Designing a Minibinder for a DUF5640 Protein

Our starting design is a helical minibinder of 75 residues, which rests its third and fourth helices against strands and loops of a DUF5640 domain-containing protein from Paenibacillaceae.

Target sequence: MSKLRALFMFIGILFAISGCTQKNEDLIIGNWVGDQASQKFGVIEELSQYNYLEITNTEVIIKNFVYLMQDNKMVMEFSDGEKQMKYELINKNHITINNKRYTIDLKKNEMTIKNENVELHYKKEGK

Starting binder: MRRRRVRELIRYLAELAAENEGDAAYFLEQFIFYLKKSGGGPDDEGLGYYASIAVTFVSAEDAREIVDLVNEIFD

Here is the predicted structure of the unmutated complex.
């Protein structure tokens, strides 16, 4: 009798732990705000010329915004010229974006994408 | 309440300005000046101008914090 109760509590604990874990494929989906200070004019990395990522199951939409004061609030003002790029999570630490390979450090609300030329920091919007 | 938030923002900006040099420090210090001058009025063109430029020199995390404080102050 007591062994069966202990088993149920153990199984319940395992499900609770598993229910809190998210896969990178789920974590990456959303809108990500990049560091505006990291944009460099004349940089050879196209990704670094954009400070906003909209990531879906299959694509990254790269956009640019600035903060502007409008109607007593600082708001995001998006420029025209968004681009769509394909991406693939290769493993926990690697991603390709537009056929370029990057190291990725992906957390629930923070993401770092880097290679030999750039290190880009993102924070998830609405978090 | 609003004055306390303005002082908090000014303190935050001053710490950022002290960590920076050149244009970054200049625009952060001008942002501070216009916060003090305007009494927290968002309609001042200088306040919006310097705030918008100053946030381009800081991290995304600092920019978000500054934006949140500004929007809380003027809500």
């Amino acid at each position: 009798m007591s062994k069966l109760r202990a088993l149920f509590m153990f199984i319940g604990i395992l499900f609770a732990i598993s229910g809190c874990t998210q896969k990178n494929e789920d974590l990456i989906i959303g809108n990500w705000v990049g560091d505006q200070a990291s944009q460099k004019f004349g940089v050879i990395e196209e990704l670094s010329q954009y400070n906003y990522l909209e990531i879906t199951n299959t694509e990254v939409i790269i956009k640019n915004f600035v903060y502007l004061m409008q109607d007593n609030k600082m708001v995001m003002e998006f420029s025209d010229g968004e681009k769509q790029m394909k991406y693939e999570l290769i493993n926990k630490n690697h991603i390709t974006i537009n056929n370029k390979r990057y190291t990725i450090d992906l957390k629930k609300n923070e993401m770092t994408i880097k290679n030999e030329n750039v290190e880009l920091h993102y924070k998830k919007e609405g978090k | 309440m609003r004055r306390r938030r303005v002082r908090e923002l000014i303190r935050y900006l001053a710490e950022l300005a002290a960590e920076n040099e050149g244009d970054a420090a200049y625009f952060l210090e001008q942002f501070i000046f216009y916060l003090k001058k305007s009494g927290g009025g968002p309609d001042d063109e200088g306040l919006g101008y310097y705030a918008s430029i100053a946030v381009t020199f800081v991290s995304a995390e600092d920019a978000r914090e500054i934006v949140d404080l500004v929007n809380e102050i003027f809500d």

In helix 3, binder Ala51, Ser52 and Val55 meet the target's Tyr67, Leu68 and Met74. Helix 4 runs from Ala60, beside target Asp35, across target Tyr67, Met69 and Met74, to Phe74, beside target Asn72. Every structure and every change in binding here comes from computation, with nothing measured at the bench. Mutations are always in the binder, and each mutant is built on and compared with the running best.

Mutant 1. Val55 in helix 3 rests against target Tyr67 and Met74. How does V55T look for binding? Result: Promising; predicted binding improves. Threonine keeps the Tyr67 contact but lets go of Met74, and binder Ala60 stops leaning on target Asp35. Lost contacts hardly explain a gain, though a hydroxyl on a valine-sized side chain may suit a partly exposed site. V55T is carried forward.

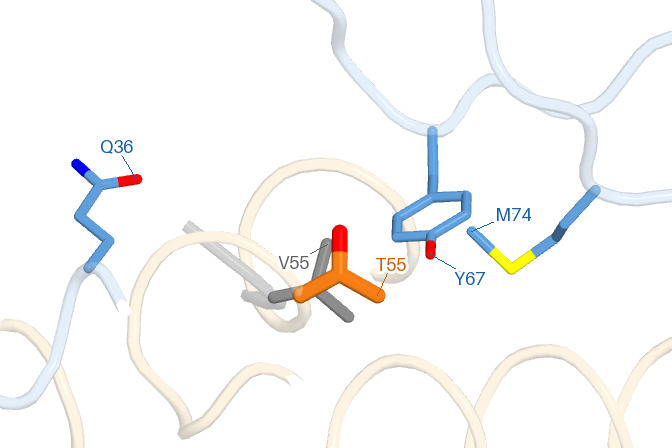
V55T with target Gln36, Tyr67 and Met74; close-ups show the old side chain in gray, the new in orange and target residues in blue. Throughout, dashed lines are the polar contacts of just the one model drawn; some don't hold up in repeat predictions, and the text doesn't count them.

Mutant 2. The binder's Val67, in helix 4, also lies against target Tyr67 and Met74. Is V67T favourable or unfavourable? Result: Unfavourable, the prediction says. Threonine touches the same partners, and contacts even appear elsewhere. The swap that helps at position 55 may here bury a hydroxyl among nonpolar groups, so valine stays.

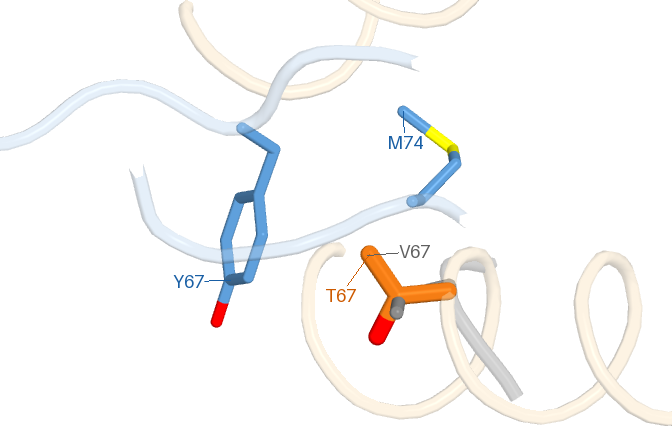
V67T beside target Tyr67 and Met74.

Mutant 3. In the running best, Ser52 of helix 3 hydrogen-bonds to the backbone of target Tyr67, while loop residue Val58 grazes target Asp35 and Ala37. Would S52D/V58E disrupt binding? Result: Yes, predicted binding is severely disrupted. Asp52 rests on target Leu68 without the hydrogen bond, Glu58 remains peripheral, and binder Pro42 leaves target Asn72. Losing serine's hydroxyl is a plausible cause, but added negative charge near target Asp35 could also contribute.

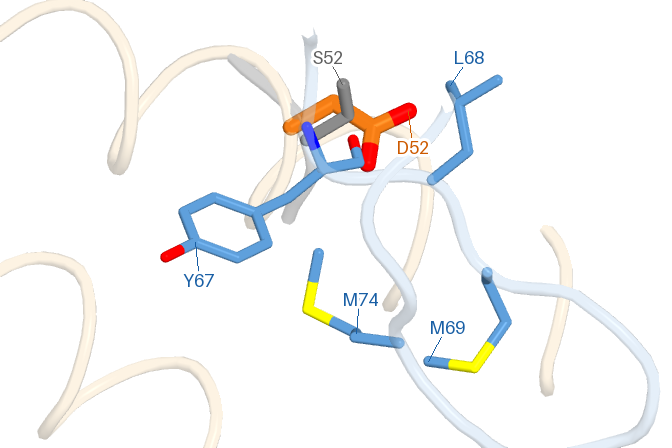
S52D with target Tyr67, Leu68, Met69 and Met74.

Mutant 4. In helix 3, Asp44 and Ala54 have no lasting target contact and Thr56 brushes target Gln36; loop residue Ser59 skims target Asp35 and Ala37. What should we expect of D44N/A54V/T56Q/S59G? Result: Stronger computed binding. Asn44 hydrogen-bonds to target Asn72 and the longer Gln56 reaches target Val66, while Val54 and Gly59 add little contact. Binder Phe74 gains target Met69 and Lys73, although binder Pro42 and Val70 each give up a contact. The new amides may help, but the credit cannot be divided. All four mutations enter the running best.

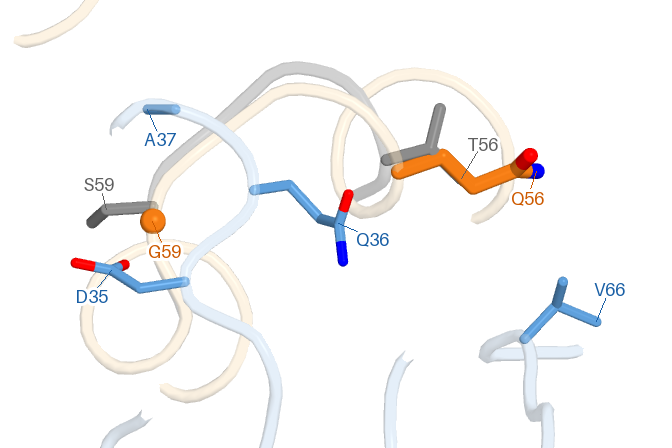
S59G and T56Q with target Asp35, Gln36, Ala37 and Val66.

Mutant 5. Glu45 and Phe57 in helix 3 lightly touch target Met69 and Gln36, respectively. In helix 4, Ala60 sits against target Val33 and Lys123 with a backbone hydrogen bond to Asp35, and Phe74 covers target Met69, Asn72, Lys73 and Met74. Does E45L/F57L/A60G/F74W help or hurt? Result: It hurts predicted binding badly. Neither leucine holds a contact, Gly60 loses alanine's packing and hydrogen bond, and Trp74 retains only Asn72. Binder Asn44 loses its hydrogen bond too. Removing a methyl at one end of helix 4 and adding bulk at the other may unseat it.

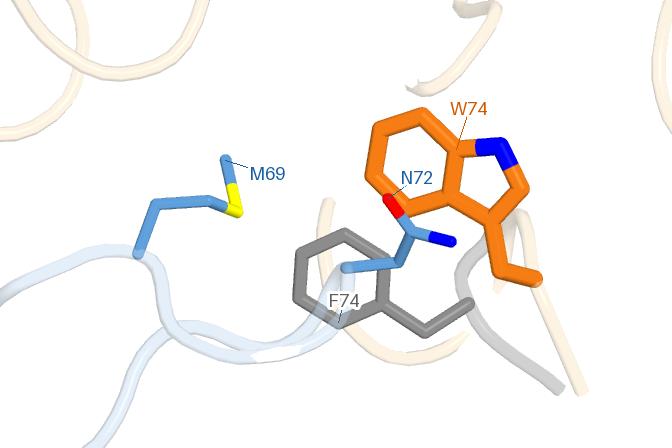
F74W with target Met69 and Asn72, the old binder laid onto the new pose.

Mutant 6. Asn20, in a loop, makes no regular target contact, and Ala63 in helix 4 just reaches target Tyr67. Would N20V/A63F weaken binding? Result: Yes, the prediction is far worse. The binder cannot be placed with any certainty, so there are no new contacts to interpret. A phenyl ring may not fit where alanine sits, though the loop mutation could also disturb the fold.

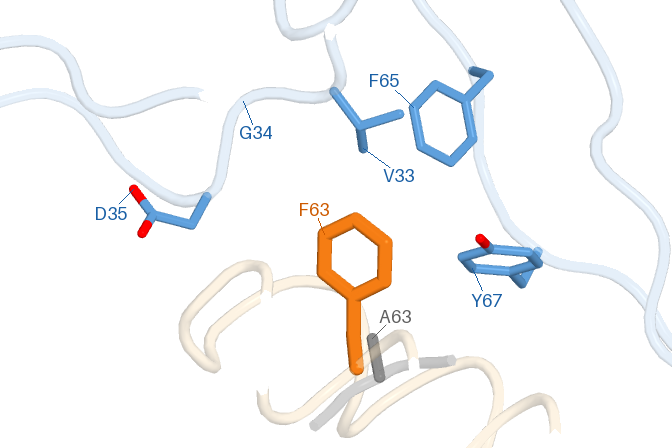
A63F with target Val33, Gly34, Asp35, Phe65 and Tyr67.

Mutant 7. Gly48 in helix 3 has only glancing contact with target Met69 and Met74, as does Glu61 in helix 4 with target Lys123. How does G48A/E61D look? Result: Encouraging; modelled binding improves. Ala48 nestles against both methionines, and Asp61 forms a salt bridge with Lys123. The methyl probably fills a small hydrophobic gap and steadies the helix, while the shorter acid may place its charge better. Neither is tested alone, and both are kept.

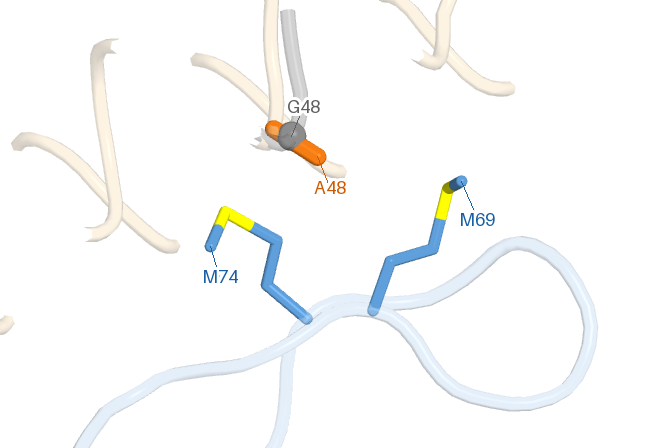
G48A beside target Met69 and Met74.

Mutant 8. In helix 3, Asn44 hydrogen-bonds to target Asn72 and Thr55 lies against target Tyr67. Is N44F/T55I favourable or unfavourable? Result: Strongly unfavourable in the model. Phe44 spreads over target Met69, Asn72 and Lys73, and Ile55 still meets Tyr67. However, binder Phe74 loses Met69 and Asn72, and Ser52 loses its hydrogen bond. The larger side chains seem to win contact at the expense of their neighbours.

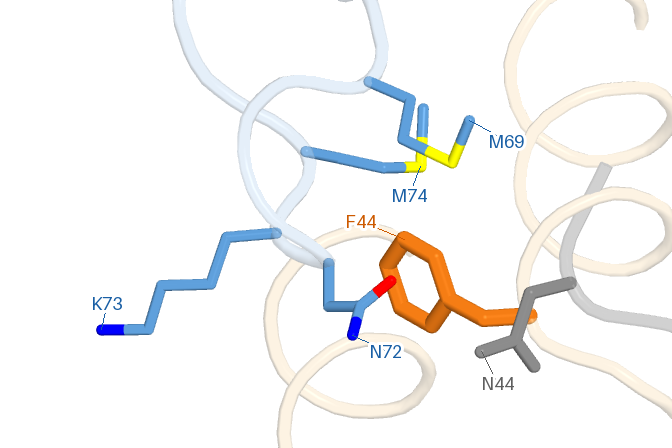
N44F with target Met69, Asn72, Lys73 and Met74.

Mutant 9. Phe74, at the end of helix 4, lies across target Met69, Asn72, Lys73 and Met74. Would F74L disrupt binding? Result: No, predicted binding looks undisturbed. Leucine keeps Met69, Asn72 and Lys73, gives up Met74, and adds a backbone hydrogen bond to Asn72. An aromatic ring appears unnecessary if another sizeable hydrophobe takes its place. With no gain, the running best retains phenylalanine.

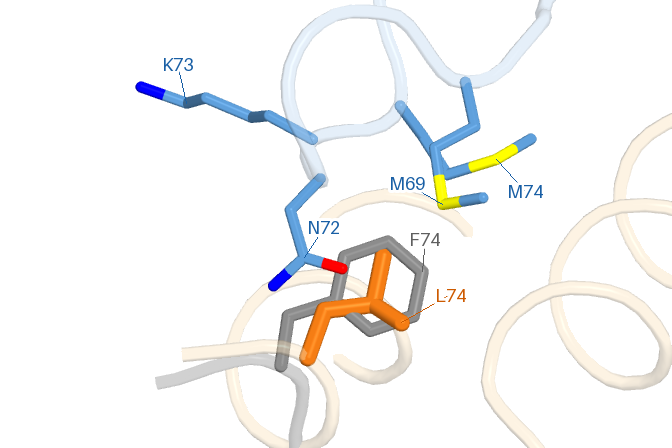
F74L with target Met69, Asn72, Lys73 and Met74.

Mutant 10. Phe27 and Phe31 in helix 2 and Gly41 in a loop have no persistent target contact, whereas Phe74 covers the patch around target Met69. What do we make of F27Y/F31M/G41N/F74M? Result: Unremarkable, with computed binding about the same. The first three positions stay out of contact. The binder's new Met74 touches target Met69 and Lys73, and its backbone hydrogen-bonds to Asn72. Like leucine, it seems an adequate nonpolar substitute, but nothing is carried forward.

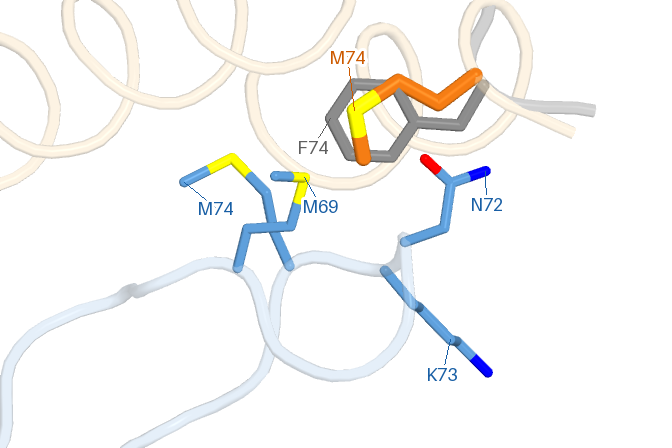
F74M with target Met69, Asn72, Lys73 and Met74.

Mutant 11. Asn44 hydrogen-bonds to target Asn72, and Arg64 in helix 4 brushes target Tyr67. Is N44D/R64T a gain or a loss? Result: Neither; the prediction is neutral. Asp44 drops the hydrogen bond and only skims target Met69 and Asn72, while Thr64 remains marginal. That bond therefore looks dispensable, which cautions us against crediting it for the gain in mutant 4. The running best stands.

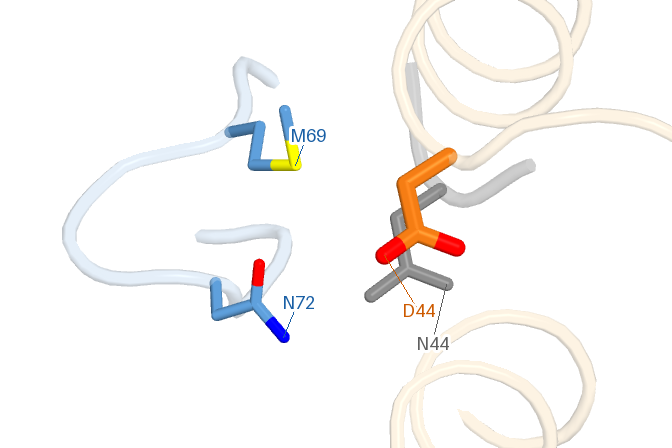
N44D beside target Met69 and Asn72.

Mutant 12. Asn44 bonds to target Asn72, Glu45 and Arg64 graze target Met69 and Tyr67 respectively, and Phe74 lies over the Met69 patch. Would N44H/E45Q/R64F/F74V impair binding? Result: Yes, binding is expected to weaken. His44 preserves the hydrogen bond, Gln45 drifts out of contact and Phe64 stays peripheral. Val74 scarcely reaches target Met69 and Asn72. Valine may be too short for this patch, although it is not tested separately.

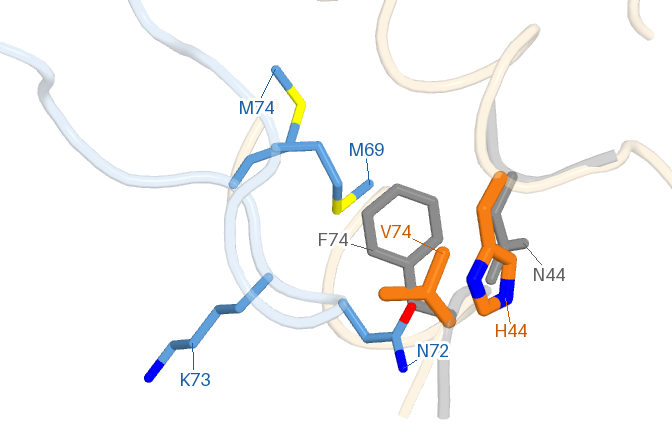
F74V and N44H with target Met69, Asn72, Lys73 and Met74.

Mutant 13. Glu45 in helix 3 sits at the fringe of target Met69. How does E45D look for binding? Result: Essentially unchanged in the prediction. Aspartate keeps the charge and the same faint contact, so side-chain length probably matters little at this edge. Glutamate stays.

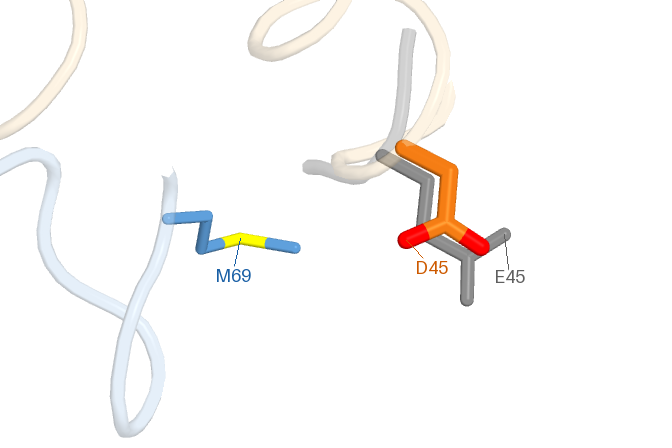
E45D beside target Met69.

Mutant 14. Ala25 and Gln30 in helix 2 do not engage the target, Ser52 bonds to the backbone of target Tyr67, and Gly59 skims target Asp35 and Ala37. Is A25L/Q30E/S52A/G59S favourable or unfavourable? Result: Unfavourable for modelled binding. Leu25 and Glu30 remain out of contact, and Ser59 brushes Asp35. Ala52 cannot make the side-chain hydrogen bond and only grazes target Tyr67, Leu68 and Met74. As in mutant 3, the missing hydroxyl is a likely suspect among several.

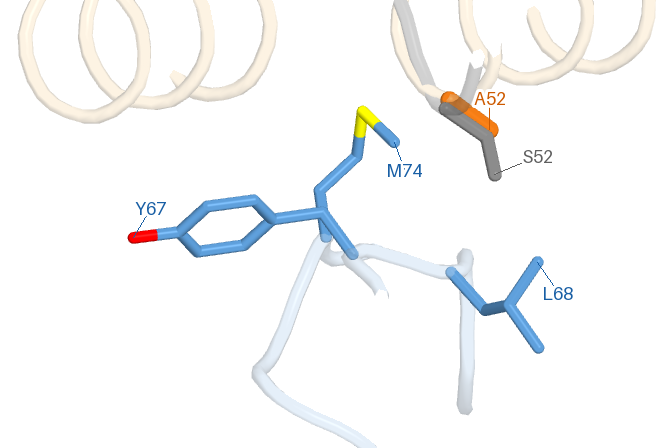
S52A with target Tyr67, Leu68 and Met74.

Mutant 15. Ser52 reaches the backbone of target Tyr67, and Phe74 spans target Met69, Asn72, Lys73 and Met74. Would S52Y/F74Y disrupt binding? Result: Yes, predicted binding declines. Tyr52 lies against target Val66 without the hydrogen bond, and Tyr74 holds only Met69. Binder Ala63 gains contact with target Tyr67, but Asn44 loses its bond. A hydroxyl on a long ring apparently cannot stand in for serine's, and the enlarged residue at 74 may also fit poorly.

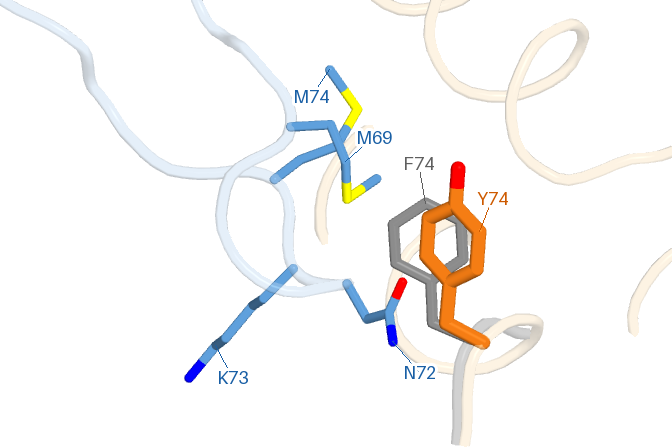
F74Y with target Met69, Asn72, Lys73 and Met74.

Mutant 16. Phe57, ending helix 3, and Val58, in the following loop, both lightly touch target Gln36 and Ala37. What is the outlook for F57R/V58I? Result: Little change in computed binding. Arg57 makes no lasting contact, Ile58 brushes target Asp35, and binder Ala60 settles against Asp35. These rim positions seem to contribute little packing, and the running best is unchanged.

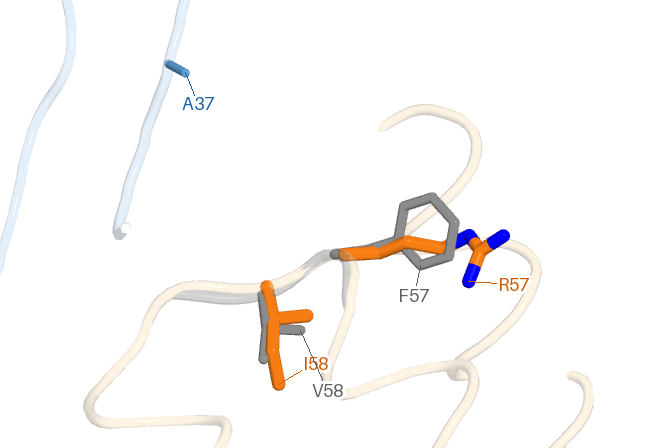
V58I and F57R near target Ala37.

Mutant 17. Arg64 grazes target Tyr67, while Phe74 covers the patch that includes target Met69 and Lys73. Is R64K/F74R favourable or unfavourable? Result: Very unfavourable, as predicted by the model. Lys64 behaves much like arginine. Arg74 touches target Met69 and Asn72 and hydrogen-bonds to the Asn72 backbone, but loses Lys73 and Met74. Since position 64 tolerates threonine in mutant 11, the likelier cause is a positive charge placed on methionines and near a lysine.

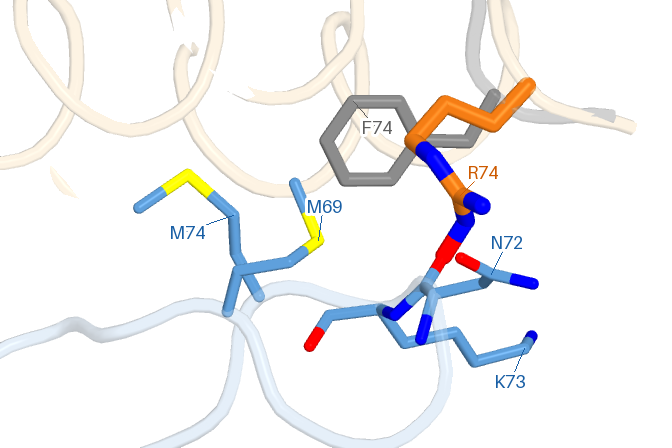
F74R with target Met69, Asn72, Lys73 and Met74.

Mutant 18. Asp61 in helix 4 forms a salt bridge with target Lys123. Would D61Y disrupt binding? Result: No, predicted binding holds about level. Tyrosine lies against the lysine instead. Backbone hydrogen bonds appear from binder Phe57 to target Ala37 and from binder Phe74 to target Asn72, while binder Val70 leaves target Met74. These new contacts may offset the lost charge pair. Aspartate is retained.

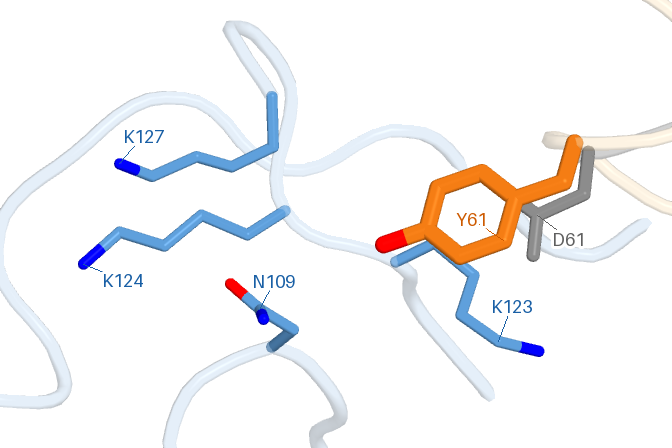
D61Y with target Asn109, Lys123, Lys124 and Lys127.

The best design overall is mutant 7, carrying D44N/G48A/A54V/T55/T56Q/S59G/E61D, where T55 comes from the V55T mutation. It is predicted to bind far better than the start, with a confidently modelled interface.

Final binder: MRRRRVRELIRYLAELAAENEGDAAYFLEQFIFYLKKSGGGPDNEGLAYYASIVTQFVGADDAREIVDLVNEIFD

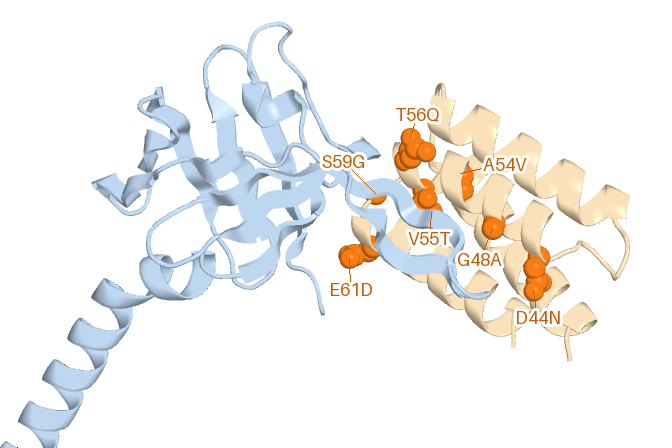
The final complex, with the target in pale blue, the binder in pale orange and side chains that differ from the start as orange spheres.

So what does this target want? The predictions favour compact nonpolar side chains over its Tyr67, Met69 and Met74, supplied by binder Ala48, Ala51, Val67 and Val70. At binder position 55 they prefer threonine to valine, and at 67 the reverse. Position 74 suits a sizeable hydrophobe: phenylalanine, leucine or methionine. Ser52, bonded to the target backbone, and Ala60, beside target Val33, Asp35 and Lys123, look worth preserving. Around them, Gln56 reaches target Val66 and Asn71 bonds to the backbone of target Met74. Position 44 accepts asparagine or aspartate, and 61 accepts aspartate or tyrosine against target Lys123.

The predictions argue against replacing Ser52, putting glycine at 60, adding large hydrophobes at 44, 55 or 63, and using valine, tyrosine, tryptophan or arginine at 74. Each of those warnings comes from combined mutations, so it is less certain than the results of single mutations at 55 and 67.